The target is a bacterial Rieske domain-containing protein.

Target sequence: MADTATGQWHAVMDVDDLWEGELESVDVEGTSVLLINLGGNQVMAYRNRCPHQDWPLQDGDLDGTTLTCAQHLWEFDVTSGRGVNPANCALVGYECKVDEDGTVQVRV

Starting binder, a nanobody numbered sequentially along its chain: QVQLAESGGGLVQAGGSLRLSCAASGRGGLSDRQGWFRQAPGKERDFVAGINDNGKRKYYADSVKGRFTITRDNYKNTLYLQMDSLKPEDTAVYYCKGPAYDDLDDLPISVWGQGTLVTVSS

Backbone model:
Amino acid sequence: MADTATGQWHAVMDVDDLWEGELESVDVEGTSVLLINLGGNQVMAYRNRCPHQDWPLQDGDLDGTTLTCAQHLWEFDVTSGRGVNPANCALVGYECKVDEDGTVQVRV
Amino acid sequence: QVQLAESGGGLVQAGGSLRLSCAASGRGGLSDRQGWFRQAPGKERDFVAGINDNGKRKYYADSVKGRFTITRDNYKNTLYLQMDSLKPEDTAVYYCKGPAYDDLDDLPISVWGQGTLVTVSS
Repeated sequence: MADTATGQWHAVMDVDDLWEGELESVDVEGTSVLLINLGGNQVMAYRNRCPHQDWPLQDGDLDGTTLTCAQHLWEFDVTSGRGVNPANCALVGYECKVDEDGTVQVRV
Repeated sequence: QVQLAESGGGLVQAGGSLRLSCAASGRGGLSDRQGWFRQAPGKERDFVAGINDNGKRKYYADSVKGRFTITRDNYKNTLYLQMDSLKPEDTAVYYCKGPAYDDLDDLPISVWGQGTLVTVSS
């Protein structure tokens, strides 16, 4: 297994450029990651693919904490990643933080 | 690299209006994500409004919804903030900000303007 110590956290953007209510994607180690700022520097990171048929979630709609995928209108609670409609699904979550410099960091 | 320059600030009475401009110059012009921020005396810098590349998606802080309107003119590389029904609480230095095109580095960078002061008197 290759040494992963140097690449575990990835700086992806300034948190001030990730606006509250926005759906943004970034590429981390070849993985497309959906980022959502819920306000107060509370940033969530998810795989940017709907679990239904892999449609990019960034093309969807965020209303409060409910993310609706654009293709088949599946809904997810972005605070937990759990499906809302249908309820028996979930988003794939990634570790995410905002450091003291205001940089969004993601680990996939 | 792009440079951002804000203008249009000034002194206005409560209930009044101002229109801020942010001119982008240099390579690339306005980025595909441009925002307005403000910093009141003694406070942290706060998000005010953001707009995507074609202007169809606009985002506003709750404190300014219904009163402020963000727009962009991609021919002039200029971002605007129309501020109506101004309140003393809107007093702040207003900044234009967004990701930058420069040197084609994949690392995240961002560019701020120097700010324009808005003072709303009661």

All structures and binding outcomes described here were computed rather than measured.

## Trial 1: Tyr59→Leu

For the Tyr59→Leu variant, binding to the target probably improved. In the binder's CDR2, the tyrosine had rested against target Trp19, Gly21 and Glu22, and leucine kept Trp19 and Glu22. Elsewhere, binder Ser110 moved its hydrogen bond from target Asp17 to Asp14, and binder Arg33 lost its salt bridge to target Glu22. An aliphatic side chain seemed enough to cover the tryptophan, although the contacts did not clearly explain the gain. This variant became the baseline.

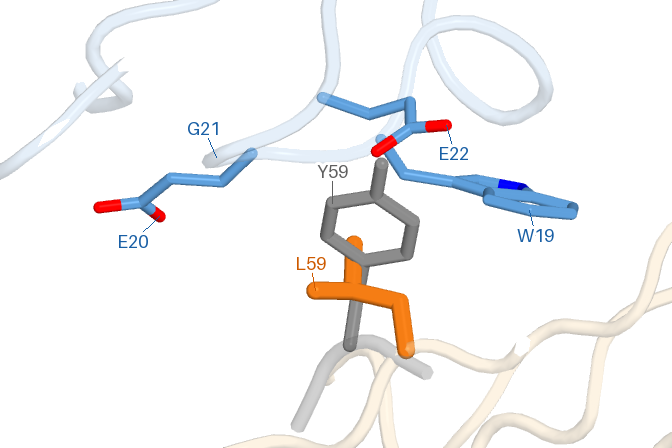
Tyr59→Leu beside target Trp19, Glu20, Gly21 and Glu22, with the old side chain in gray, the new one in orange and target residues in blue. Only one of the repeated predictions is pictured each time, with dashes for its possible hydrogen bonds; the text follows the consensus of the predictions, so the two can differ.

## Trial 2: Lys58→Arg and Leu59→Tyr

Predicted engagement of the target by the Lys58→Arg, Leu59→Tyr variant waned. Neither lysine nor arginine at CDR2 position 58 made a lasting contact, and the restored tyrosine met target Trp19 and Glu22 as leucine had. Binder Arg33 regained target Glu22, and the hydrogen bond from binder Ser110 returned to target Asp17. The decline may simply have reflected undoing the first trial, but an effect of Arg58 could not be excluded. The baseline kept Lys58 and Leu59.

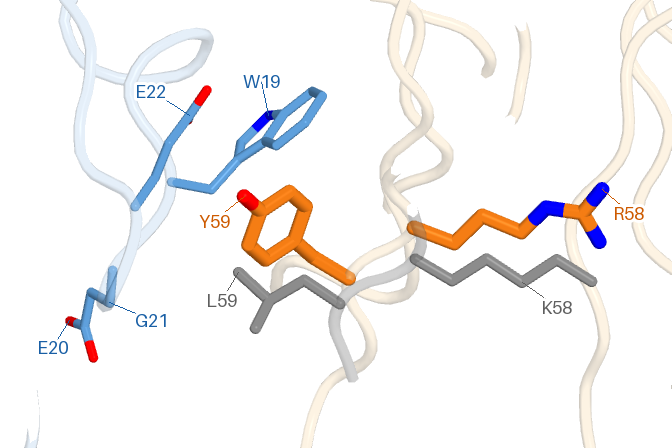
Leu59→Tyr and Lys58→Arg with target Trp19, Glu20, Gly21 and Glu22.

## Trial 3: Pro99→Lys

The takeaway for Pro99→Lys was that predicted binding deteriorated sharply. The CDR3 proline had lain against target Asp17, so a lysine might have offered a complementary charge, but the variant could not be placed reliably on the target. Proline restricts the backbone, and this baseline may have depended on that restraint to shape its loop. The mutation was set aside.

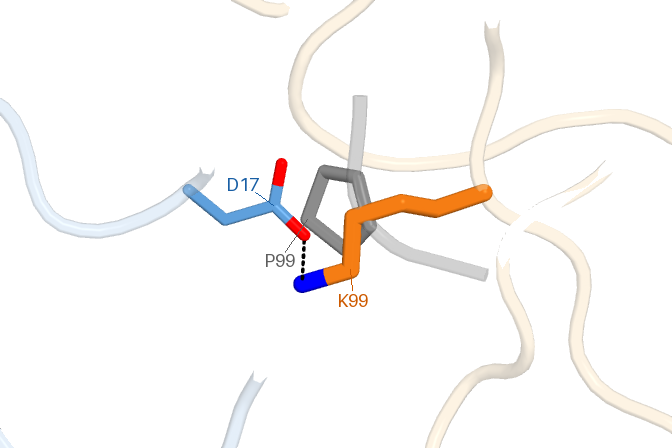
Pro99→Lys with target Asp17.

## Trial 4: Lys97→Arg

For the Lys97→Arg variant, binding probably became much weaker. In CDR3, the lysine had formed salt bridges with target Asp14 and Asp17 while leaning on Asp16. Arginine preserved the charge, yet no dependable complex emerged. Its larger, flat guanidinium group may have fitted the acidic cluster poorly as the binder then sat. The baseline stayed as it was.

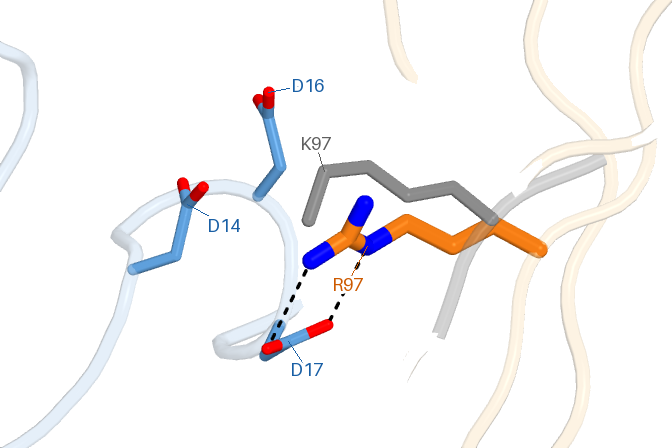
Lys97→Arg with target Asp14, Asp16 and Asp17.

## Trial 5: Gln34→Met and Lys97→Arg

With Gln34→Met and Lys97→Arg together, modelled engagement of the target waned greatly. The CDR1 glutamine had only grazed target Trp19, whereas the lysine had bridged target Asp14 and Asp17. The variant's position was too uncertain for new contacts to be read. A more hydrophobic side chain near the tryptophan evidently did not rescue the arginine, and the pair was dropped.

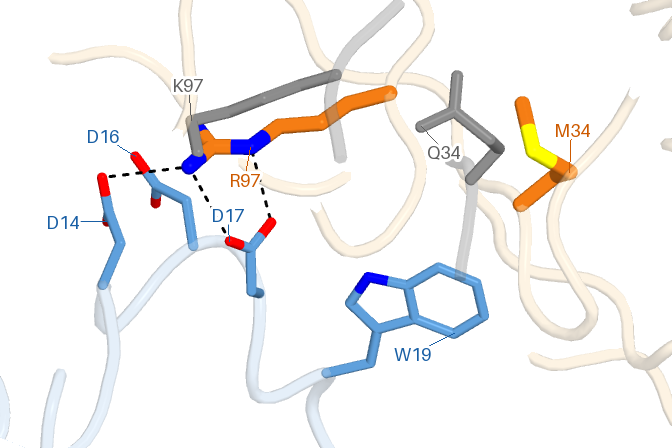
Lys97→Arg and Gln34→Met with target Asp14, Asp16, Asp17 and Trp19.

## Trial 6: Gln34→Met

For Gln34→Met alone, the verdict was a large loss of predicted binding. The glutamine's marginal contact with target Trp19 could hardly explain why the variant lacked a credible binding mode. The side chain may instead have helped organize the nanobody around neighboring Arg33, perhaps through hydrogen bonds that methionine could not replace. Gln34 was retained.

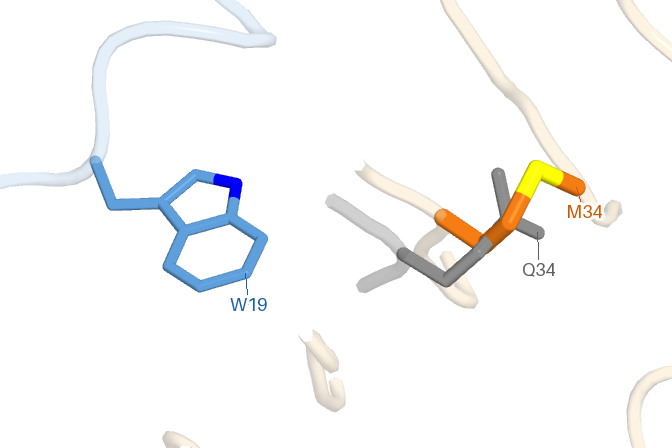
Gln34→Met with target Trp19.

## Trial 7: Asp32→Tyr

For the Asp32→Tyr variant, binding to the target probably deteriorated severely. This CDR1 aspartate had no consistent partner on the target, and the tyrosine variant could not be positioned with confidence, so the contacts gave no explanation. A bulky ring in place of a small carboxylate may have disturbed the loop carrying binder Arg33. The baseline kept Asp32.

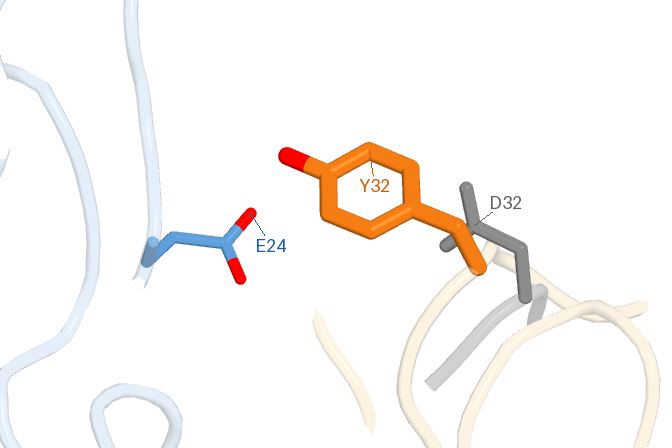
Asp32→Tyr with target Glu24.

## Trial 8: Arg33→Lys and Ser110→Asp

Computed engagement by the Arg33→Lys, Ser110→Asp variant fell steeply. Binder Arg33 had hydrogen-bonded to the backbone of target Asp17, lain against Trp19 and Glu24, and formed a salt bridge with Glu24. In CDR3, Ser110 had hydrogen-bonded to target Asp14. No reliable complex was obtained for the variant. Lysine offers fewer hydrogen-bonding directions than arginine, and a new carboxylate near the target's aspartates could have been repelled, but the two effects were not separable here. Neither mutation was kept.

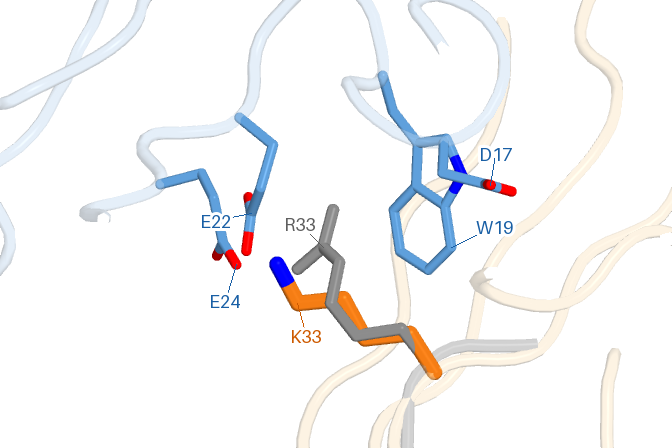
Arg33→Lys with target Asp17, Trp19, Glu22 and Glu24, the variant laid onto the earlier design's pose.

## Trial 9: Asn52→Leu and Lys97→Arg

The takeaway for Asn52→Leu with Lys97→Arg was that predicted binding improved. The CDR2 asparagine had made no stable contact, whereas leucine settled against target Trp19. Arginine kept the lysine's salt bridges to target Asp14 and Asp17 and its contact with Asp16.

The binder also shifted on the target. Its Arg33 gained a salt bridge to target Glu22, and its framework reached target Glu20 through packing by Phe47 and a backbone hydrogen bond involving Asp62. In exchange, binder Pro99 left target Asp17, and binder Pro108 left target Ala11 and Met13.

Since Lys97→Arg alone had fared badly on the same baseline, Leu52 made the difference, plausibly by covering more of the tryptophan and favoring an orientation that accommodated arginine. Whether arginine itself added anything remained unknown. Both mutations entered the baseline.

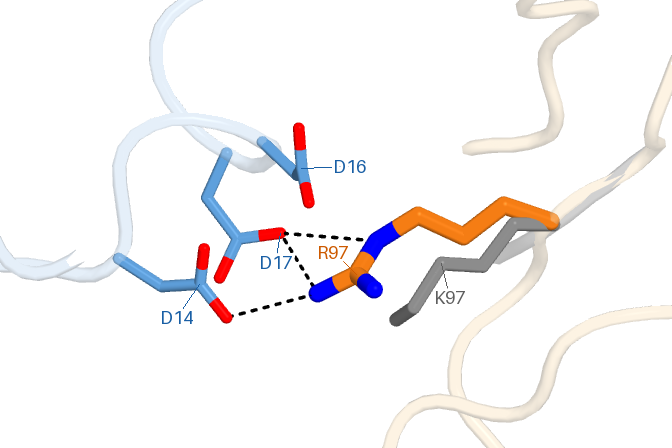
Lys97→Arg with target Asp14, Asp16 and Asp17, the old binder laid onto the new pose.

## Trial 10: Leu59→Tyr

For the Leu59→Tyr variant, binding to the target probably improved. Tyrosine kept the leucine's contacts with target Trp19 and Glu22 and added Gly21, while binder Ser110 gained a hydrogen bond to target Asp17. This reversed the preference seen in the first trial. The starting tyrosine had touched the same residues, so reach alone was no explanation; the ring may have fitted better with Leu52 present and the binder shifted. Tyr59 was carried forward.

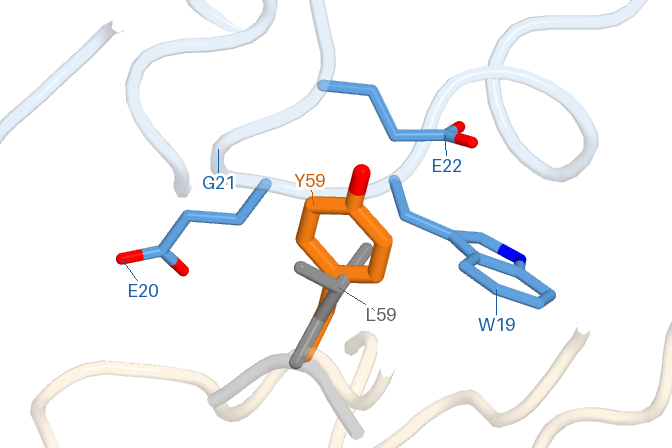
Leu59→Tyr with target Trp19, Glu20, Gly21 and Glu22.

## Trial 11: Ser31→Asp

Predicted engagement of the target by the Ser31→Asp variant persisted essentially unchanged. Neither residue at this CDR1 position made sustained contact, although binder Ser110 lost its hydrogen bond to target Asp17. The added negative charge was presumably too far from the acidic surface to matter. The baseline was left alone.

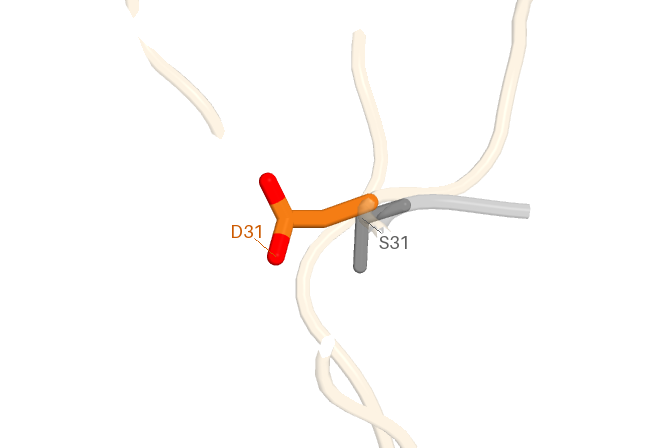
Ser31→Asp, with no target residue close enough to be drawn.

## Trial 12: Arg33→His

The result for Arg33→His was a large drop in expected binding. Histidine still touched target Asp17 and Trp19, but it lost the arginine's hydrogen bond to the Asp17 backbone and its salt bridge to Glu22. The hydrogen bond between binder Asp62 and target Glu20 also disappeared. Shorter and mostly uncharged, histidine apparently supplied packing where the site also needed a long, positive hydrogen-bond donor. Arg33 stayed.

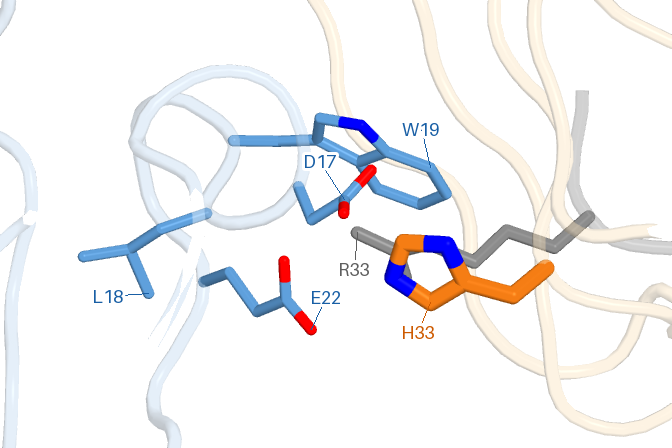
Arg33→His with target Asp17, Leu18, Trp19 and Glu22.

## Trial 13: Positions 35, 51, 52 and 110

For the variant combining Gly35→Asp, Ile51→Leu, Leu52→Val and Ser110→Gly, binding probably deteriorated greatly. Binder Gly35 and Ile51 had sat at the fringe of target Trp19, Leu52 had pressed against it, and Ser110 had hydrogen-bonded to target Asp17. The variant had no trustworthy placement. Aspartate may have introduced unwelcome bulk and charge, valine may have fallen short of the ring, and glycine removed a hydroxyl, but no single mutation could be blamed. All were discarded.

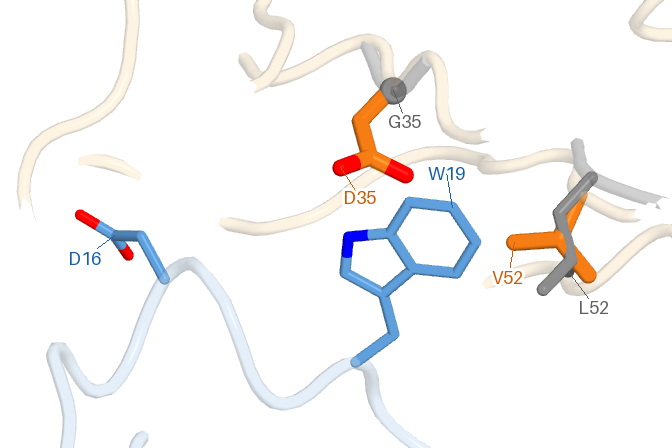
Leu52→Val and Gly35→Asp with target Asp16 and Trp19, the variant laid onto the earlier design's pose.

## Trial 14: Gly50→Lys

Modelled engagement by the Gly50→Lys variant waned drastically. The CDR2 glycine had only brushed target Trp19, and with lysine no convincing complex formed, despite nearby target Glu20 and Glu22. Glycine's likely contribution was room for the tryptophan, which a long, charged side chain would have crowded. The baseline kept Gly50.

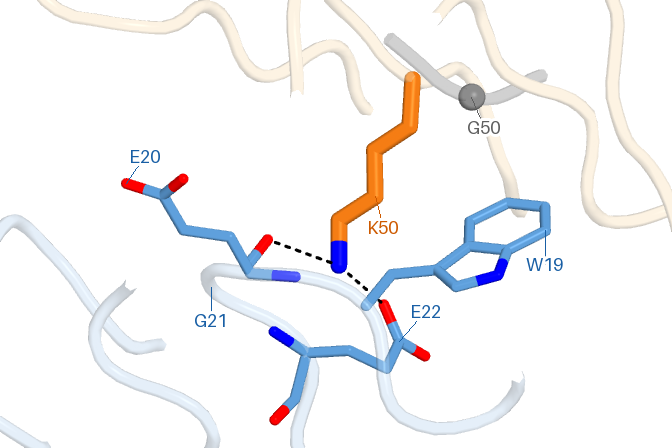
Gly50→Lys with target Trp19, Glu20, Gly21 and Glu22.

## Trial 15: Arg33→Lys

The takeaway for Arg33→Lys alone was that predicted binding deteriorated. Lysine reproduced the hydrogen bond to the backbone of target Asp17, the packing against Trp19 and the salt bridge to Glu22, so no missing contact explained the loss. Arginine's flat guanidinium may have made the same interactions with better geometry. The penalty was smaller than with histidine, suggesting that charge and length met part of the need. Arg33 was retained.

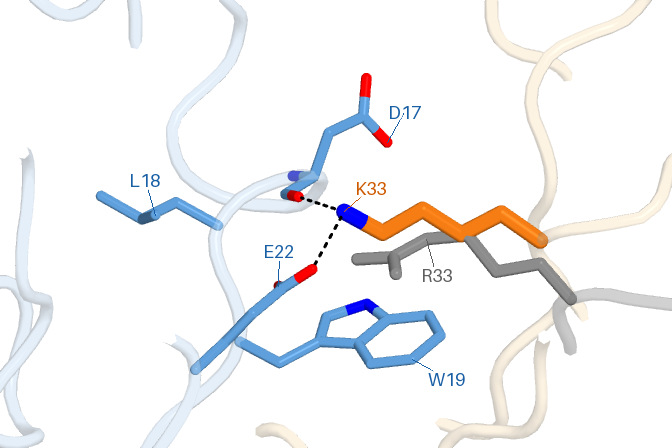
Arg33→Lys with target Asp17, Leu18, Trp19 and Glu22.

## Trial 16: Positions 50, 51, 59 and 97

With Gly50→Ala, Ile51→Pro, Tyr59→Phe and Arg97→Lys combined, binding to the target probably became far weaker. Binder Gly50 and Ile51 had bordered target Trp19, binder Tyr59 had covered target Trp19, Gly21 and Glu22, and binder Arg97 had engaged the target's aspartate cluster. The variant's orientation was unresolved. Proline could have distorted the start of CDR2 and alanine could have crowded the tryptophan, although the more conservative mutations could not be cleared either. None was adopted.

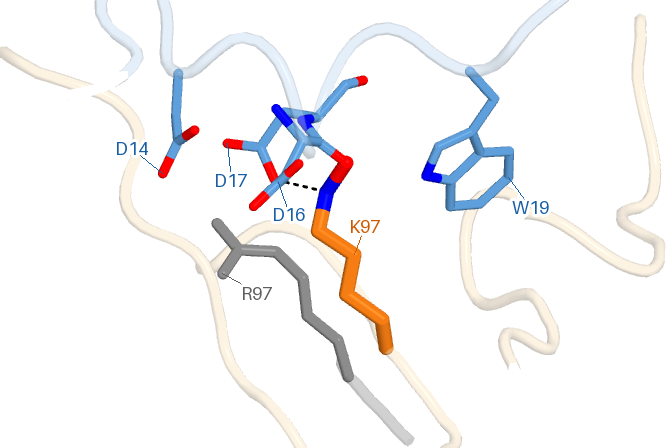
Arg97→Lys with target Asp14, Asp16, Asp17 and Trp19.

## Trial 17: Positions 31, 99, 100 and 107

Predicted engagement of the target by the variant carrying Ser31→Asp, Pro99→Lys, Ala100→Ser and Leu107→Glu intensified. Binder Pro99 no longer held the target in this baseline, whereas lysine lay against target Asp17 and formed a salt bridge with it. The other mutated positions had no regular contact before or after. Binder Asp46 and Arg97 gained hydrogen bonds to the backbones of target Gly40 and Asp16, respectively, and binder Ser110 lost its bond to target Asp17.

The new salt bridge was a plausible contributor, but it was not isolated, and Pro99→Lys alone had done badly in the third trial. Either the intervening changes or the accompanying mutations may have made lysine acceptable. All four were kept.

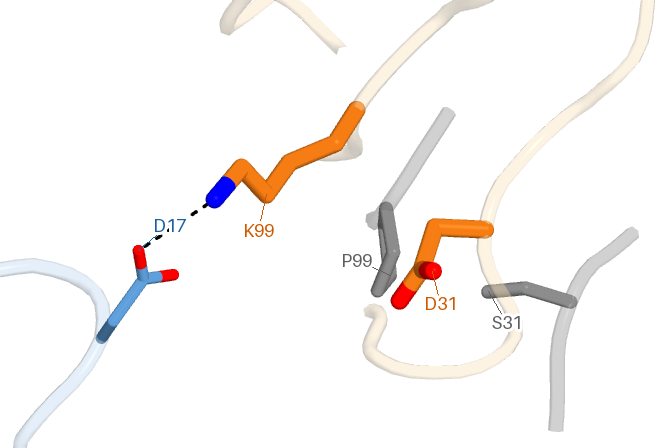
Pro99→Lys and Ser31→Asp with target Asp17.

## The final design

The last variant was the best overall, with predicted binding far better than the start's and a moderately confident modelled interface. It carried Ser31→Asp, Asn52→Leu, Lys97→Arg, Pro99→Lys, Ala100→Ser and Leu107→Glu.

Final sequence: QVQLAESGGGLVQAGGSLRLSCAASGRGGLDDRQGWFRQAPGKERDFVAGILDNGKRKYYADSVKGRFTITRDNYKNTLYLQMDSLKPEDTAVYYCRGKSYDDLDDEPISVWGQGTLVTVSS

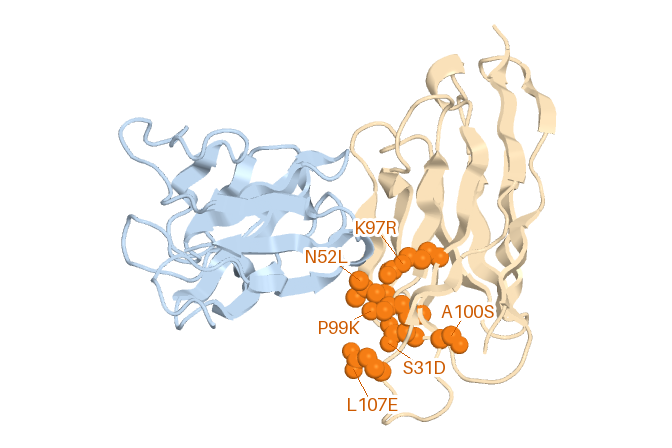
The whole final complex, with the target in pale blue, the binder in pale orange and side chains that differ from the start as orange spheres.

## What this target wants from a binder

The predictions favored long, positive side chains against the target's acidic residues. Binder position 33 preferred arginine over lysine and especially histidine; in the final model it linked target Glu22, Glu24, Trp19 and the Asp17 backbone. Binder Arg97 paired with target Asp14 and Asp17, and binder Lys99 with target Asp17, though both were accepted only alongside other mutations. Target Asp16 was held by a salt bridge from framework Arg45 and by packing from framework Phe37 and Trp112.

Around target Trp19, the predictions favored hydrophobic cover from binder Phe47, Leu52 and Tyr59, with Gly50 apparently leaving space. The choice between leucine and tyrosine at position 59 depended on the rest of the design.

The predictions argued against crowding that tryptophan, and against altering binder Asp32 or Gln34 merely because they made little contact. Acidic residues at binder positions 35 and 110 also looked best avoided, although that evidence came only from combined mutations.